The target is the IrrE N-terminal-like domain-containing protein from Drulisvirus.

Target sequence: MKAKHIKVTVPIYGTEMFITSEEEECTRLAKKHCGVRVGHEDYCANGMVVYANDTQIIWLPARASLRTIAHECTHIAMNMCHYKGMLIDTNNQEPFTYLMGYLVYEVERAHKRLNNDN

Starting nanobody, numbered sequentially along the chain: QVQLQESGGGLVQPGGSLRLSCAASGRPLINSDMGWFRQAPGKGREFVASIEGVSGRTDYTDSVKGRFTISRDNAKNTMYLQMNNLKPEDTATYYCARMVYLLKSGGRKELYHWGQGTQVTVSS

Every structure and outcome here comes from computational prediction, and no affinity has been measured.

## Trial 1

In the binder's CDR3, Val100 rests on target Cys34, Val36 and Ala52, while Leu103 pairs its backbone with target Val49 and touches target Tyr51 and His75. What does V100A/L103I do?

Predicted affinity increases, and this design becomes the incumbent, the basis for subsequent replacements. Ala100 touches only target Val36, Ile103 adds packing against target Val49, and binder His113 gains a hydrogen bond to the backbone of target Gly35. A β-branched isoleucine may suit strand pairing, though neither replacement is tested alone.

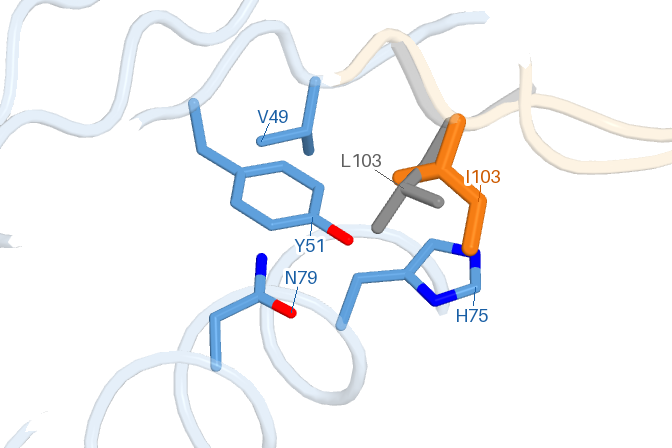
L103I beside target Val49, Tyr51 and His75, with the old side chain gray, the new one orange and target residues blue. Each close-up shows one of several predicted models, with close polar atoms joined by dashes; a bond that most other predictions lack is treated as absent in the text.

## Trial 2

In CDR1, Arg27 forms a salt bridge with target Asp54, and Ser32 grazes target Asn53. In CDR3, Tyr101 meets target Tyr51 through backbone pairing and packing. How does R27L/S32P/Y101N fare?

It is predicted to weaken binding greatly. Leu27 has no lasting contact and binder Leu102 loses target Val38, although Asn101 keeps both interactions with target Tyr51. The lost charge, proline's rigidity and the missing ring could each contribute.

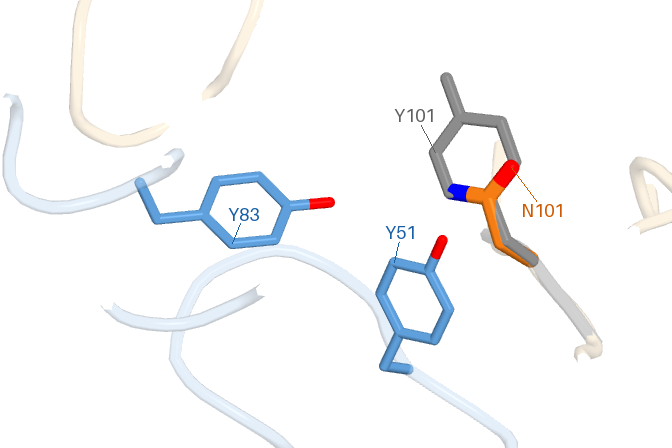
Y101N beside target Tyr51 and Tyr83.

## Trial 3

Binder Leu102 nestles among target Val38, Asp42, Met48 and Val50. Further along CDR3, Leu111 touches target Val36, and His113 bonds to target Gly35. What follows from L102E/L111W/H113N?

Predicted affinity decreases sharply. No reliable binding mode emerges, so the new contacts are unknown. One plausible cost is placing glutamate among hydrophobic side chains and beside an aspartate of like charge.

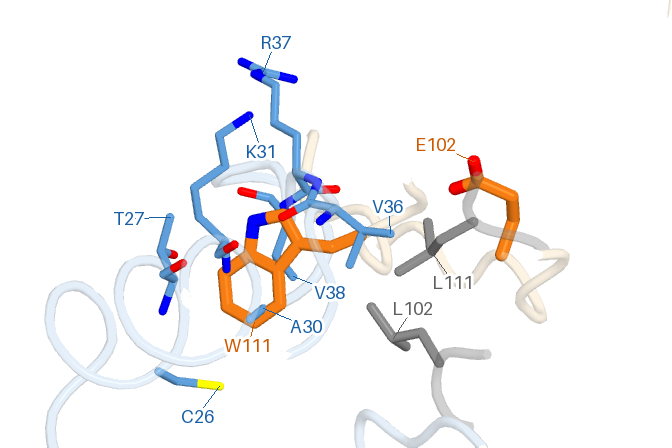
L102E/L111W laid onto the incumbent's pose, near target Val36, Arg37 and Val38.

## Trial 4

Binder Ile103 lies against target Val49, Tyr51 and His75, while Arg108 in CDR3 only brushes target Tyr51. What is the effect of I103T/R108A?

The pair is expected to reduce affinity. Thr103 retains the backbone bond but packs against only target His75, and Ala108 makes no stable contact. Threonine is also β-branched, so the position may need hydrophobic bulk as well as shape.

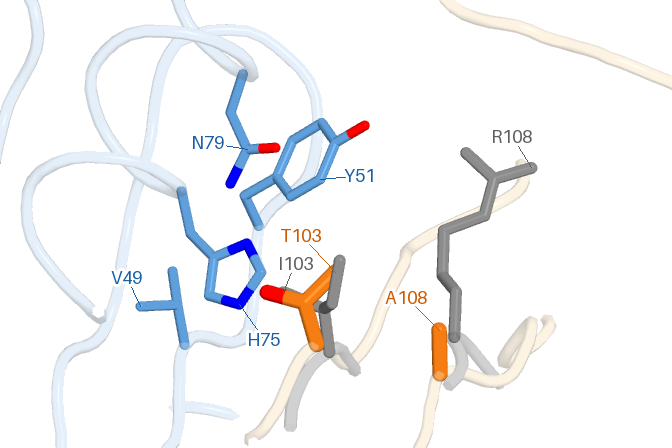
I103T/R108A with target Val49, Tyr51 and His75.

## Trial 5

Binder Leu102 and Ile103 contact the target's Met48 to Tyr51 strand, and binder Arg108 skims its Tyr51. How does L102W/I103T/R108L compare with the incumbent?

It underperforms badly in silico and cannot be placed confidently on the target. The drop exceeds that of the previous Thr103 design, so tryptophan may be too bulky for position 102, although R108L could also matter.

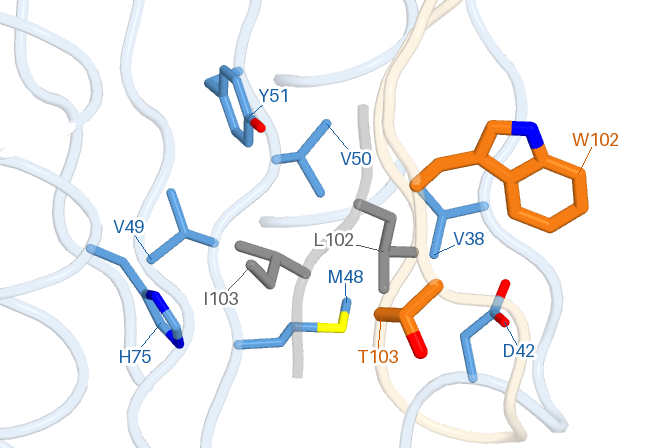
L102W/I103T laid onto the incumbent's pose, with target Val38, Asp42, Met48 to Tyr51 and His75.

## Trial 6

Pro28 in CDR1 has no lasting target contact, whereas binder Tyr101 pairs with target Tyr51 and binder His113 bonds to target Gly35. What happens with P28L/Y101M/H113I?

A large decrease in predicted affinity follows. Leu28 stays unengaged, Met101 still meets target Tyr51, and Ile113 touches target Gly35 without the hydrogen bond. Binder Arg27 loses its salt bridge, while binder Lys104 and Lys109 gain bridges to target Asp42 and Glu41, respectively. These gains apparently cannot offset the lost ring and polar interactions.

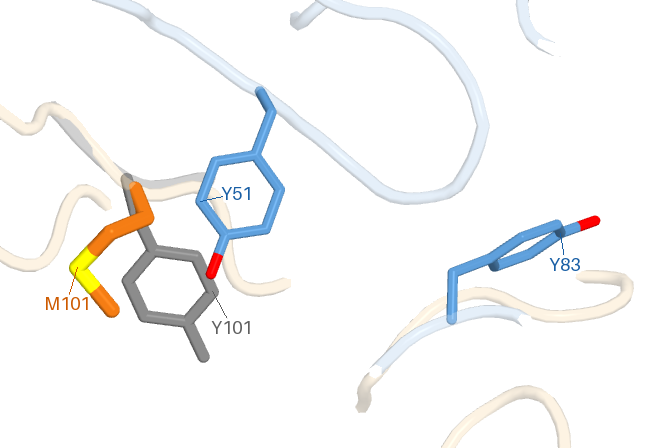
Y101M beside target Tyr51 and Tyr83.

## Trial 7

Asn31 in CDR1 lightly touches target Asn53 and Tyr83, and Tyr112 in CDR3 grazes target Gly35 and Val36. What does N31W/Y112H do?

Predicted affinity is essentially unchanged, and the incumbent stays. Both new residues make the same faint contacts as the old ones, suggesting that they sit at a tolerant edge of the interface.

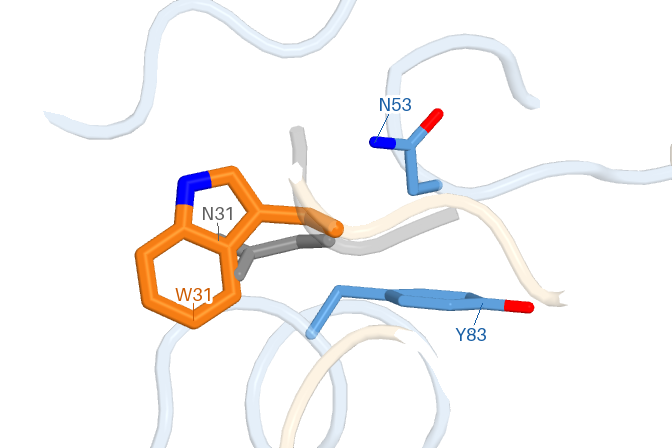
N31W near target Asn53 and Tyr83.

## Trial 8

Binder Asn31 brushes target Asn53 and Tyr83. In CDR3, Met99 skims target Ala52, and Lys109 forms a salt bridge with target Asp42. How does N31F/M99F/K109H fare?

It performs about as well as the incumbent in silico and is not kept. Both phenylalanines remain peripheral, and His109 disengages. Binder Lys104 takes over the bridge to target Asp42, which may compensate.

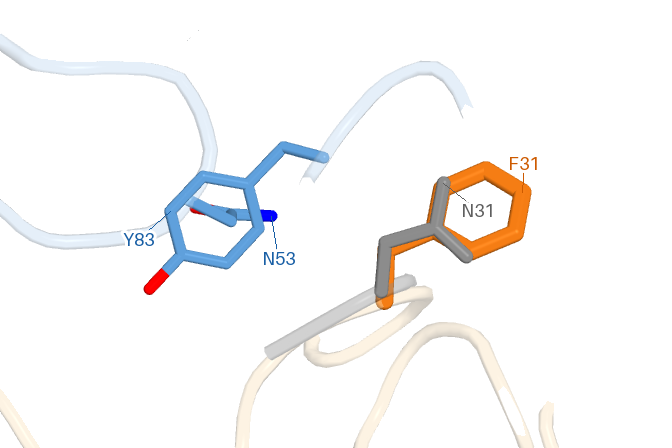
N31F near target Asn53 and Tyr83.

## Trial 9

In CDR1, Ser32 and Asp33 make glancing contact with target Asn53 and Tyr83, respectively. What comes of S32P/D33L?

These replacements are predicted to weaken binding. The nanobody shifts, bringing its Leu29 onto target His33 and Cys34 and its Glu52 onto target Tyr83, while the new residues hardly engage. Polar links to target Asp54, Asn53 and Gly35 disappear, perhaps because the replacements reshape CDR1.

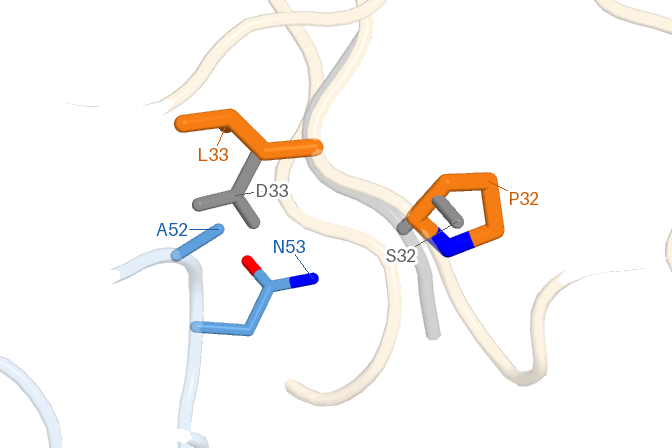
S32P/D33L near target Ala52 and Asn53, with the old binder laid onto the new pose.

## Trial 10

Binder Tyr101 lies against target Tyr51, which binder Arg108 just reaches. What is the effect of Y101F/R108H?

It is expected to reduce affinity substantially. Phe101 keeps the backbone bond and packing, His108 has no persistent contact, and binder Ile30 loses its backbone bond to target Asn53. These modest changes do not explain so large a drop. The tyrosine hydroxyl may matter, but its removal is not tested alone.

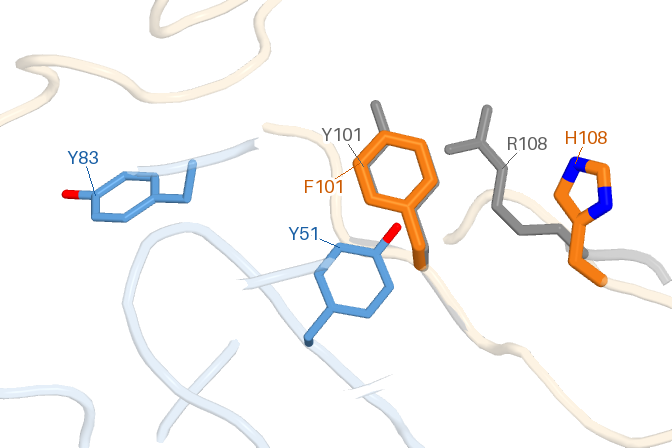
Y101F/R108H with target Tyr51 and Tyr83.

## Trial 11

Binder Ala100 touches target Val36, and binder Leu102 sits among target Val38, Asp42, Met48 and Val50. How does A100N/L102H compare?

Predicted affinity decreases steeply, and the modelled complex is too uncertain to show contacts. Both replacements bring polar groups to a largely hydrophobic surface, where they probably shed water without finding good hydrogen-bond partners.

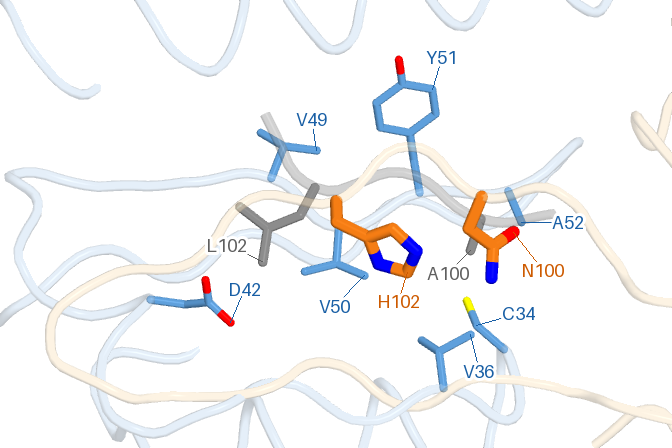
A100N/L102H laid onto the incumbent's pose, near target Cys34, Val36, Asp42 and Val50.

## Trial 12

Binder Arg27 pairs with target Asp54, the backbone of binder Ile30 bonds to target Asn53, and binder Tyr112 grazes target Gly35 and Val36. What does R27D/I30L/Y112S do?

The design underperforms by a wide margin in silico, with no dependable placement on the target. Charge reversal is a plausible cause, since Asp27 would repel target Asp54, but the other replacements may share responsibility.

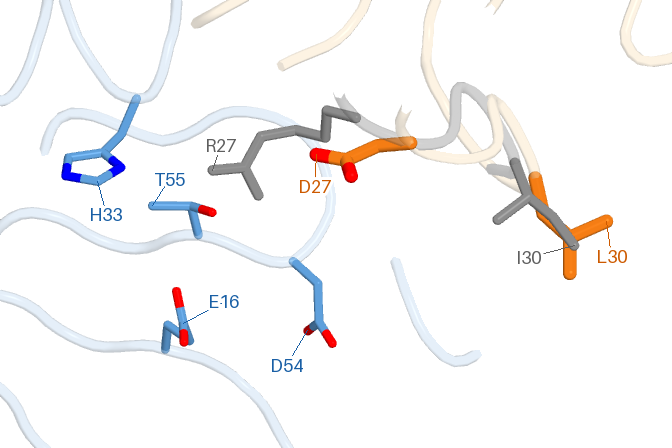
R27D/I30L with target Glu16, His33, Asp54 and Thr55.

## Trial 13

Binder Ile30 bonds through its backbone to target Asn53, binder Asn31 brushes target Asn53 and Tyr83, and binder Met99 skims target Ala52. What follows from I30V/N31G/M99F?

The combination is expected to enhance affinity and becomes the incumbent. All three positions keep their contacts, while binder Arg27 gains a hydrogen bond to the backbone of target His33. Smaller residues, especially flexible glycine, may let CDR1 settle more favorably, though no single replacement can be credited.

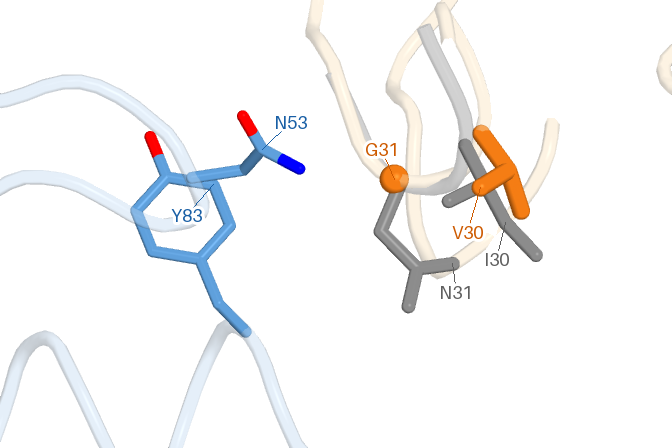
I30V/N31G near target Asn53 and Tyr83.

## Trial 14

Glu52 in the binder's CDR2 has no stable target contact, and binder Ala100 rests on target Val36. How does E52D/A100V fare?

Predicted affinity decreases. Asp52 grazes target His82 and Val100 regains target Cys34, but the binder loses its hydrogen bonds to target His33 and Gly35, along with Ile103's packing against target Val49. The larger valine may nudge neighboring residues out of place, which would fit the first trial, although E52D could contribute.

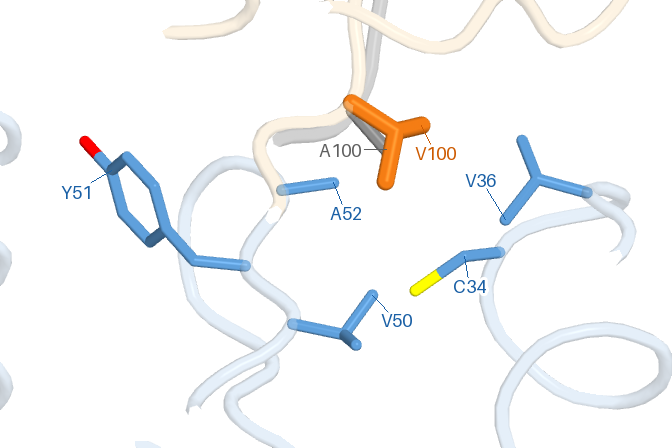
A100V among target Cys34, Val36, Val50, Tyr51 and Ala52.

## Trial 15

Binder Gly31 lightly touches target Asn53 and Tyr83, binder Ser32 now hydrogen-bonds to target Asn53, and binder Leu102 contacts target Val38, Asp42, Met48 and Val50. What happens with G31R/S32R/L102F?

It is predicted to weaken binding severely. Arg31 and Arg32 bond to the backbones of target Tyr83 and Cys34, respectively, but binder Arg27 and Val30 lose their polar links, and Phe102 misses target Val38. The long arginines may displace CDR1, and a flat ring may fit less well than leucine.

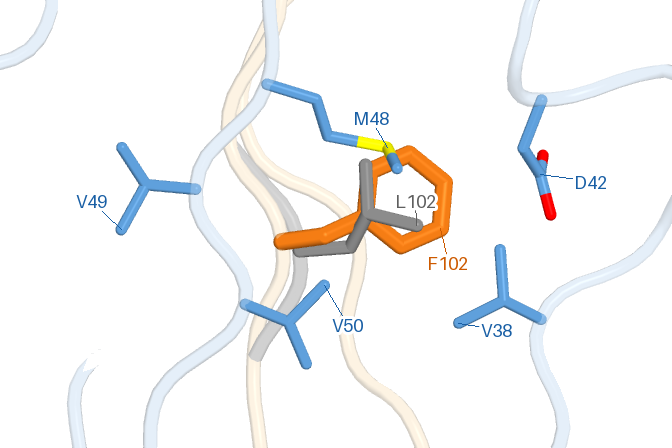
L102F among target Val38, Asp42, Met48 and Val50.

## Trial 16

Binder Ser32 bonds to target Asn53, binder Ile103 lies against target Val49, Tyr51 and His75, and binder Leu111 touches target Val36. What is the effect of S32N/I103L/L111Y?

Predicted affinity decreases greatly. Tyr111 keeps target Val36, but Asn32 lacks serine's hydrogen bond and Leu103 no longer packs against target Val49. Binder Arg27 and Val30 lose their polar links as new contacts form with target His82 and Cys34. A disturbed CDR1 and looser strand packing probably both count.

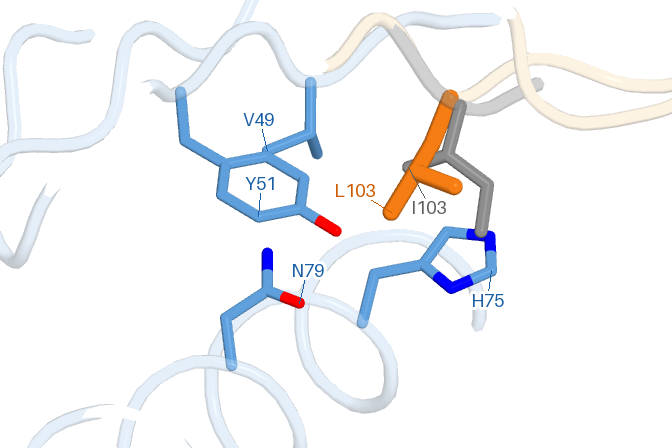
I103L beside target Val49, Tyr51 and His75.

## What the target wants

The best design comes from trial 13 and carries I30V/N31G/M99F/V100A/L103I. It far outperforms the starting nanobody in silico, and its interface is predicted with confidence.

Final sequence: QVQLQESGGGLVQPGGSLRLSCAASGRPLVGSDMGWFRQAPGKGREFVASIEGVSGRTDYTDSVKGRFTISRDNAKNTMYLQMNNLKPEDTATYYCARFAYLIKSGGRKELYHWGQGTQVTVSS

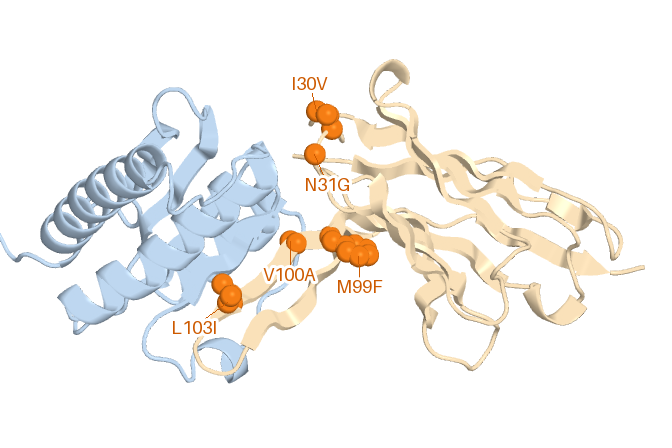
The final complex, with the target pale blue, the binder pale orange and side chains that differ from the start as orange spheres.

The predictions favor a CDR3 whose backbone pairs with target Tyr51 and Val49 through positions 101 and 103. Because replacements always come in groups, individual preferences are inferences. They point to a small alanine at binder position 100, tyrosine at 101, leucine at 102 for the patch around target Val38, Met48 and Val50, and isoleucine at 103. Around this core, binder Leu111 covers target Val36, binder His113 bonds to target Gly35, and a lysine at 109 or 104 meets target Asp42.

In CDR1, the predictions favor a positive Arg27 facing target Asp54, with Val30's backbone and a small Ser32 bonding to target Asn53. Binder Arg98 also engages both of these target residues, and binder Val54 rests on target Tyr83. Binder positions 31 and 99 appear tolerant.

The predictions disfavor designs with polar, charged or aromatic residues at 102, or with replacements for Tyr101, Ile103 or His113. The same holds for designs that remove Arg27's positive charge or put proline or larger side chains at 32, even when new contacts appear elsewhere.